# Antibody replacements against a Salmonella alpha amylase C-terminal domain

The target is an alpha amylase C-terminal domain-containing protein from Salmonella enterica, possibly just one domain of it.

Target sequence: SNCIAFSRSGTEENPGCVVVLSNGDDGEKTLLLGDNYANKTWRDFLGNRNEHVVTNDQGEATFFCNAGSVSVWVIEDV

Starting antibody Fv: VH: EVQLVESGGGLVQPGGSLRLSCAASGFTVDDYAIHWVRQAPGKGLEWVGALAVSGTPYYNSNLKSRFTISRDTSKNTVYLQMNSLRAEDTAVYYCARILTRGLSRAIAYWGQGTLVTVSS VL: DIQMTQSPSSLSASVGDRVTITCRASESINSWLSWYQQKPGKAPKLLIYNANKLQSGVPSRFSGSGSGTDFTLTISSLQPEDFATYYCKQYYITPFTFGQGTKVEIK

The site is mostly loops and rich in acidic side chains. It includes the target's loop around Glu12, the stretch from Asp35 to Asn39, and the tail Glu76, Asp77 and Val78.

All structures and outcomes here are computed, not measured, and real binding may differ. Numbering is sequential along each chain. Antibody residues are labelled heavy-chain or light-chain, and unlabelled residues are the target's. Each variant is built on the incumbent, the best design so far.

## 1. Heavy-chain A33T + I98L + G102L

Heavy-chain Ala33 rests against Val78, while heavy-chain Ile98 grazes Asp77 and heavy-chain Gly102 skims Thr11 through Pro15. The variant is predicted to bind more weakly than the start. It has no reliable pose, so contacts cannot explain why.

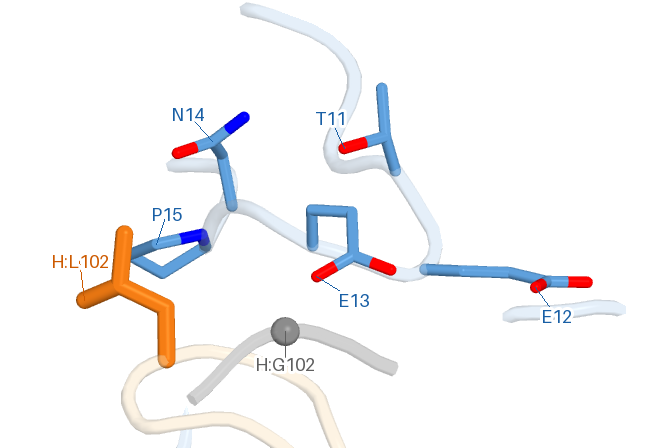
Heavy-chain G102L beside Thr11 through Pro15, with the old residue gray, the new orange and the target's blue. Each close-up shows one of several predicted models, with close polar atoms joined by dashes; the text goes by what most predictions agree on, which may be fewer bonds.

## 2. Heavy-chain G102I + light-chain Y92W

Heavy-chain Gly102 brushes the Glu12 loop, and light-chain Tyr92 lies against Ala38 and hydrogen-bonds to Asn39. This pair is predicted to bind more weakly. Its placement is uncertain, and either larger side chain could be responsible.

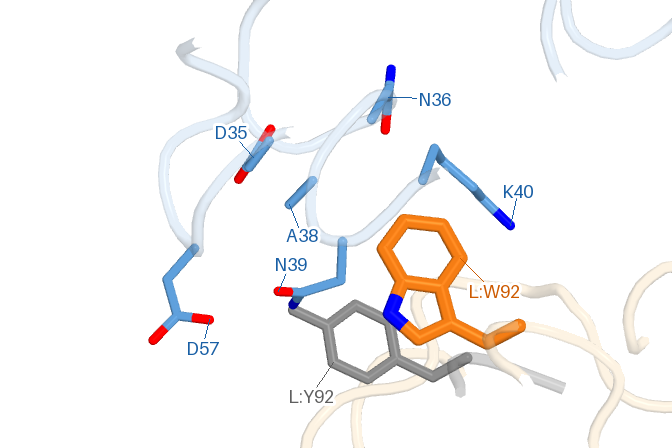
Light-chain Y92W near Ala38, Asn39 and Asp57.

## 3. Heavy-chain I98Y + R105M

Heavy-chain Ile98 hardly reaches Asp77, whereas heavy-chain Arg105 contacts Asp77 and Val78 and hydrogen-bonds to the Glu76 backbone. The antibody is predicted to bind more weakly. No dependable pose emerges, though methionine's inability to donate a side-chain hydrogen bond may matter.

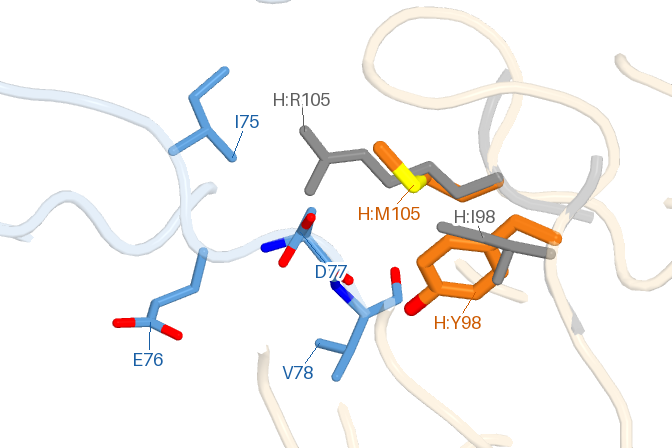
Heavy-chain I98Y + R105M beside Ile75 through Val78.

## 4. Heavy-chain L51P + G102A + light-chain Y49R

Heavy-chain Leu51 has no consistent target contact, heavy-chain Gly102 skims the Glu12 loop, and light-chain Tyr49, in the framework, hydrogen-bonds to Glu12. The result is predicted to bind much more weakly. Its pose is unresolved, but proline might distort the CDR-H2 loop.

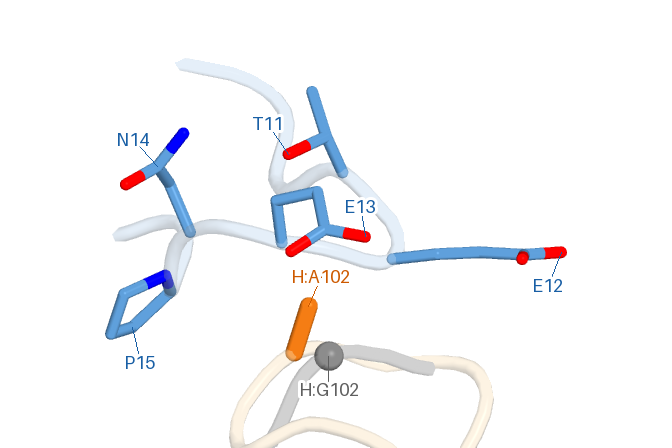
Heavy-chain G102A alongside Thr11 through Pro15.

## 5. Heavy-chain S54G + Y58K + light-chain Y92D

Heavy-chain Ser54 touches Arg43 and hydrogen-bonds to Glu76, heavy-chain Tyr58 meets Val78, and light-chain Tyr92 engages Ala38 and Asn39. Predicted binding is about the same, so the start remains the incumbent.

Heavy-chain Lys58 keeps the Val78 contact, adding a salt bridge to Asp77 and a hydrogen bond to Thr41. Heavy-chain Gly54 holds Glu76 through its backbone, but light-chain Asp92 loses the Asn39 bond. Gains and losses plausibly cancel.

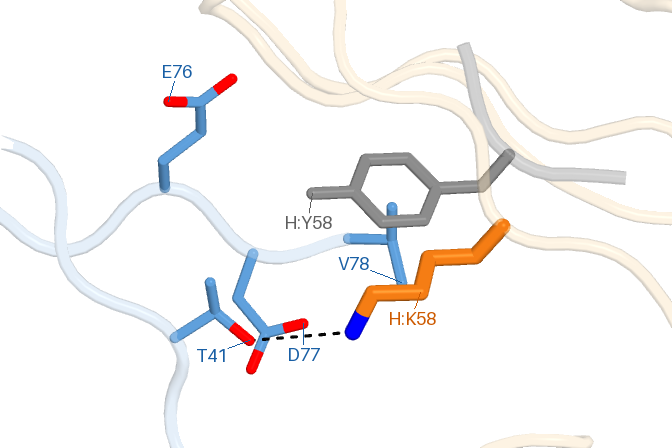
Heavy-chain Y58K with Thr41, Asp77 and Val78.

## 6. Heavy-chain R105H + light-chain Y49F

Heavy-chain Arg105 lies along the target's tail, and light-chain Tyr49 hydrogen-bonds to Glu12. Expected binding is essentially unchanged, and neither replacement is kept.

Heavy-chain His105 and the heavy-chain Gly102 backbone now hydrogen-bond to Asp77. However, Glu12 loses both the tyrosine's bond and its salt bridge with light-chain Lys53, which may offset that gain.

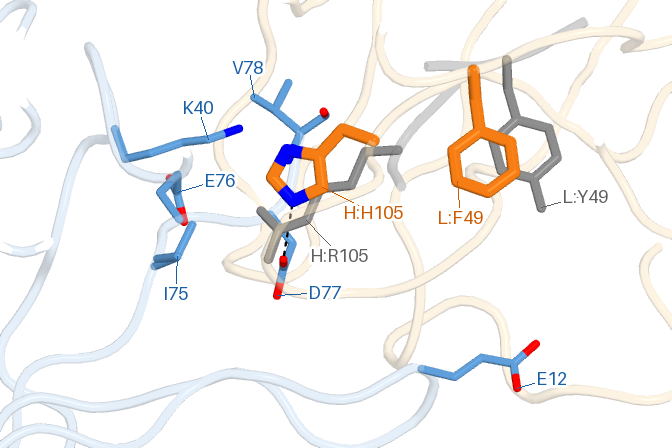
Heavy-chain R105H + light-chain Y49F with Glu12, Asp77 and Val78.

## 7. Heavy-chain T100Y + R105N

In CDR-H3, heavy-chain Thr100 touches Glu13 and hydrogen-bonds to the Glu12 backbone, while heavy-chain Arg105 bonds to the Glu76 backbone. This variant is predicted to bind more tightly and becomes the incumbent.

Heavy-chain Tyr100 lies against Glu12 and Glu13, hydrogen-bonding to the latter. Heavy-chain Asn105 bonds to Asp77 and the Val78 backbone, and heavy-chain Arg101 and Gly102 also engage Asp77. A compact amide may let the loop settle against the tail, although neither replacement is tested alone.

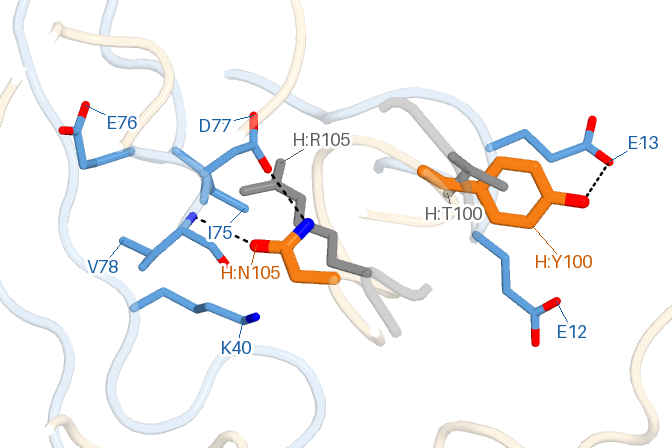
Heavy-chain T100Y + R105N with Glu12, Glu13, Asp77 and Val78.

## 8. Heavy-chain A33Y + L103E + light-chain F96L

Heavy-chain Ala33 and light-chain Phe96 both contact Val78, and heavy-chain Leu103 leans on Tyr37. Compared with the new incumbent, the variant is predicted to bind far more weakly. There is no trustworthy pose, but crowding at Val78 or extra negative charge near an acidic surface could contribute.

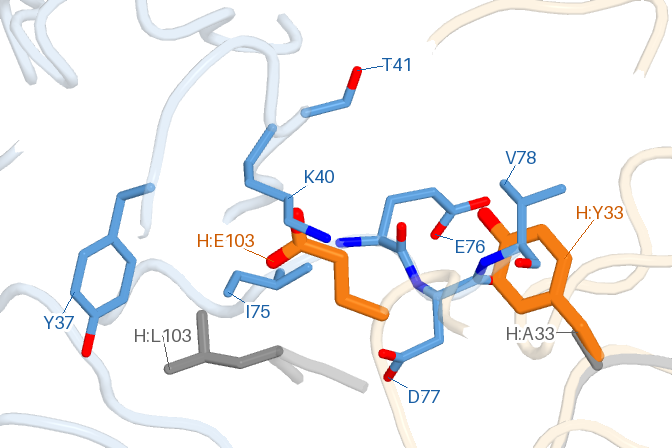
Heavy-chain A33Y + L103E with Tyr37, Lys40 and Val78.

## 9. Heavy-chain R101Y + S104R + N105I

Heavy-chain Arg101 touches Pro15 and forms a salt bridge with Asp77, heavy-chain Ser104 meets Glu12, and heavy-chain Asn105 hydrogen-bonds to the tail. This combination is predicted to bind much more weakly. Its geometry is uncertain, but removing two polar partners of Asp77 is a likely cost.

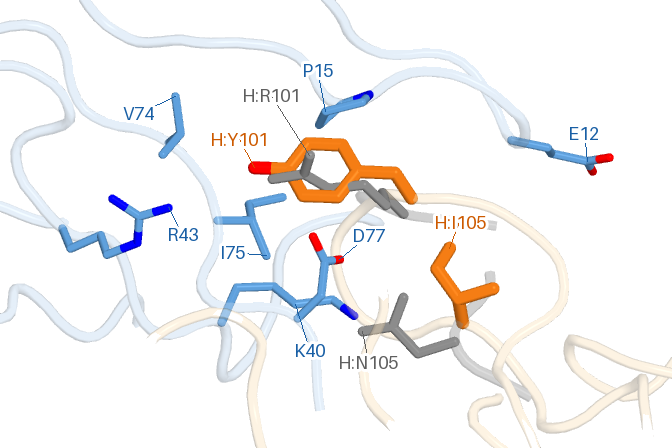
Heavy-chain R101Y + N105I near Pro15, Arg43 and Asp77.

## 10. Heavy-chain L103F + light-chain Y49Q

Heavy-chain Leu103 contacts Tyr37, and light-chain Tyr49 touches and hydrogen-bonds to Glu12. With both replaced, the antibody is predicted to bind more weakly.

Heavy-chain Phe103 instead meets Pro15, Lys40 and Ile75, light-chain Gln49 finds no lasting partner, and heavy-chain Asn105 loses its Asp77 bond. The ring may gain its new contacts at the expense of the surrounding loop.

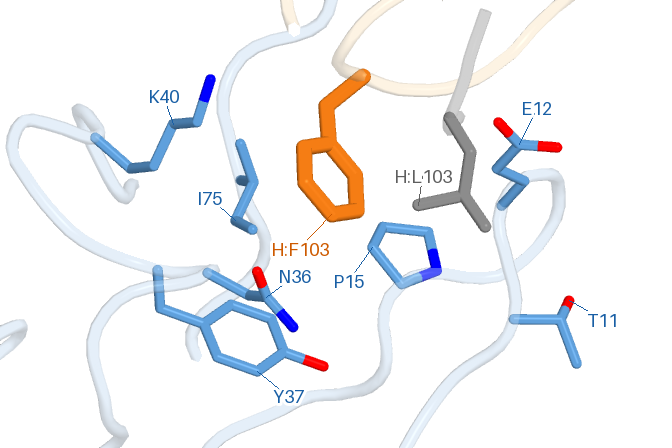
Heavy-chain L103F among Pro15, Tyr37, Lys40 and Ile75.

## 11. Heavy-chain H35D + S54L + light-chain Y92S

Heavy-chain His35 touches Val78, heavy-chain Ser54 hydrogen-bonds to Glu76, and light-chain Tyr92 contacts Ala38 and bonds to Asn39 and Asp57. The variant is predicted to bind far more weakly. No clear pose is available, though placing an acid beside Val78 and removing a hydroxyl beside Glu76 are both plausible penalties.

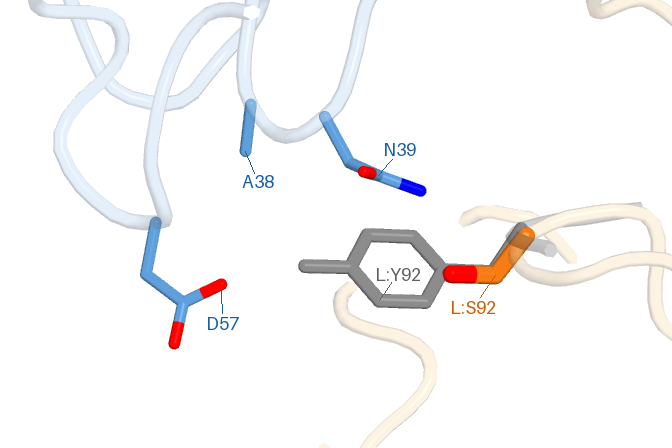
Light-chain Y92S beside Ala38, Asn39 and Asp57.

## 12. Heavy-chain G102D + light-chain Y92S

Heavy-chain Gly102 hydrogen-bonds through its backbone to Lys40 and Asp77, while light-chain Tyr92 engages Ala38, Asn39 and Asp57. The pair is predicted to bind much more tightly, and both replacements are carried forward.

Heavy-chain Asp102 fits against Pro15 and Ile75, hydrogen-bonds to the Gly16 backbone and retains the backbone bond to Asp77. This anchoring may outweigh repulsion from Asp77. Light-chain Ser92 bonds to Asn39, and its small size perhaps helps light-chain Asn30 and Trp32 form their new bonds to Asp57 and the Ala38 backbone, respectively. The two contributions cannot be separated.

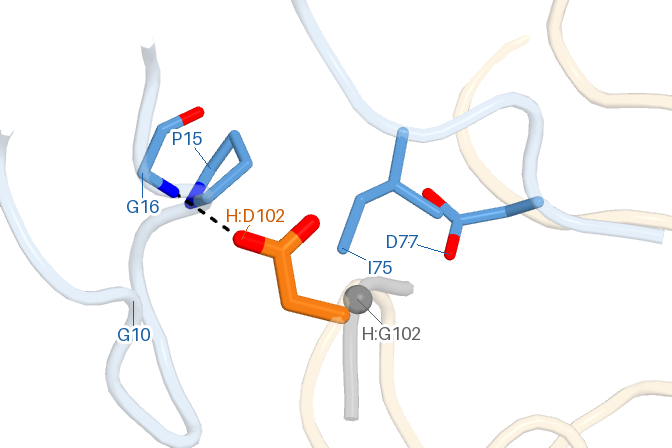
Heavy-chain G102D with Pro15, Gly16, Ile75 and Asp77.

## 13. Heavy-chain Y100F + D102A

Heavy-chain Tyr100 now hydrogen-bonds to Glu12, and heavy-chain Asp102 to the Gly16 backbone. This variant is predicted to bind more weakly than the incumbent.

Heavy-chain Phe100 and Ala102 still touch Glu12 and Pro15, respectively, but both of those bonds disappear. That suggests at least one of the polar groups supplies something packing alone cannot.

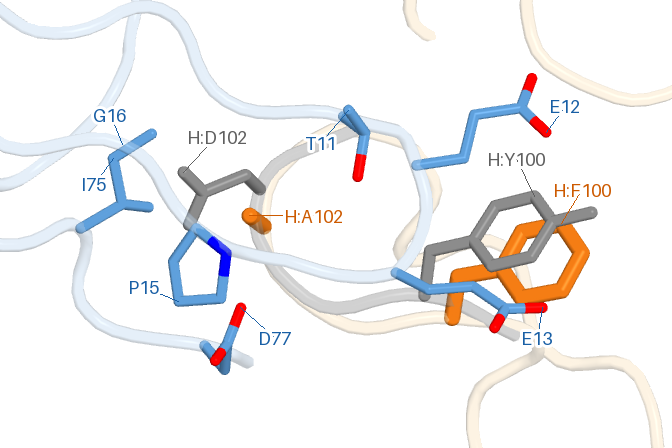
Heavy-chain Y100F + D102A with Glu12, Pro15 and Gly16.

## 14. Heavy-chain Y58L + A108G + light-chain F96H

Heavy-chain Tyr58 hydrogen-bonds to Glu76 and, like light-chain Phe96, touches Val78. Heavy-chain Ala108 has no regular target partner. The variant is predicted to bind more tightly and takes over as incumbent.

Heavy-chain Leu58 and light-chain His96 preserve the Val78 contacts, heavy-chain Ile98 settles against Asp77, and light-chain Ser92 adds a backbone bond to Asn39. The tail may fit better, but the contacts single out no replacement.

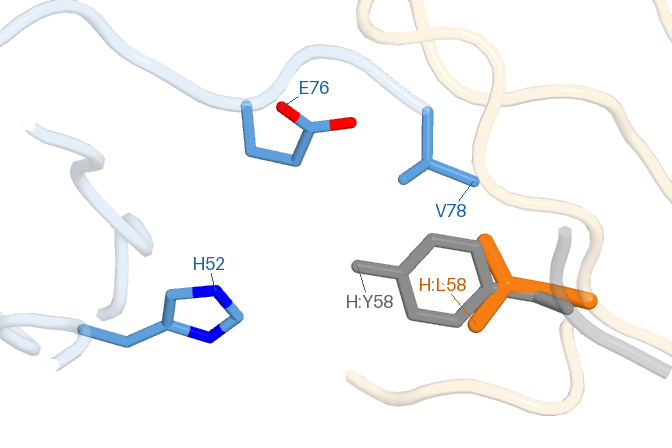
Heavy-chain Y58L near His52, Glu76 and Val78.

## 15. Heavy-chain I98F + D102P + L103K

Heavy-chain Ile98 contacts Asp77, heavy-chain Asp102 bonds to Gly16 and Asp77, and heavy-chain Leu103 rests on Thr11 and Glu12. The result is predicted to bind far more weakly.

The pose shifts. Heavy-chain Phe98 meets Asp77 and Val78, but heavy-chain Pro102 touches only Glu13, heavy-chain Lys103 scarcely reaches Glu12, and heavy-chain Tyr100 lets go of Glu12. Proline lacks both a carboxylate and a backbone NH, which may unseat the loop.

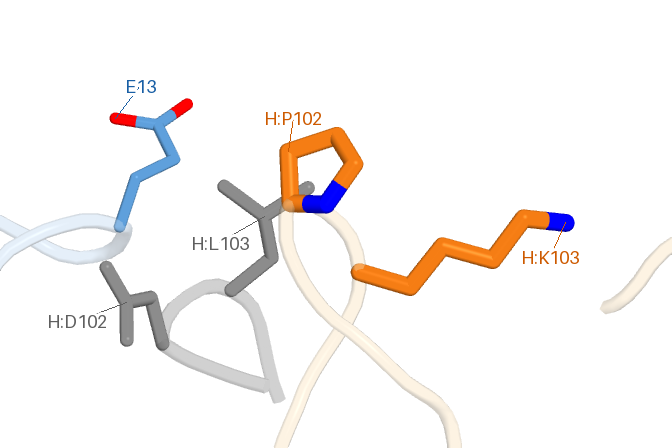
Heavy-chain D102P + L103K with Glu13.

## What the predictions favor

Variant 14 is the best overall and is predicted to bind much more tightly than the start. It carries heavy-chain Y58L + T100Y + G102D + R105N + A108G and light-chain Y92S + F96H.

Final sequence: VH: EVQLVESGGGLVQPGGSLRLSCAASGFTVDDYAIHWVRQAPGKGLEWVGALAVSGTPLYNSNLKSRFTISRDTSKNTVYLQMNSLRAEDTAVYYCARILYRDLSNAIGYWGQGTLVTVSS VL: DIQMTQSPSSLSASVGDRVTITCRASESINSWLSWYQQKPGKAPKLLIYNANKLQSGVPSRFSGSGSGTDFTLTISSLQPEDFATYYCKQYSITPHTFGQGTKVEIK

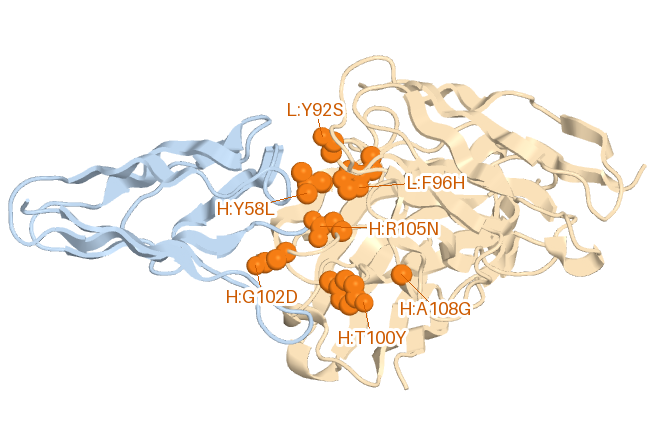
The whole final complex, with the target pale blue, the antibody pale orange and side chains that differ from the start as orange spheres.

The predictions favor a polar CDR-H3 that bridges the Glu12 loop and the tail. Heavy-chain Tyr100 offers a hydroxyl to Glu12, heavy-chain Asp102 a short carboxylate to the Gly16 backbone, and heavy-chain Arg101 and Asn105 a positive charge and an amide to Asp77. Val78 suits a cradle of small or moderate side chains, formed by heavy-chain Ala33, His35 and Leu58 with light-chain His96. Small hydroxyl groups serve at heavy-chain Ser54, facing Glu76, and light-chain Ser92, facing Asn39, while light-chain Asn30 and Trp32 hold the Ala38 region.

Because replacements always come in groups, the cautions are tentative. The predictions disfavor variants that put tyrosine at heavy-chain position 33 or an acid at 35, strip Asp77 of polar partners, place nonpolar side chains at heavy-chain position 102, or swap heavy-chain Leu103 for a charged or aromatic residue.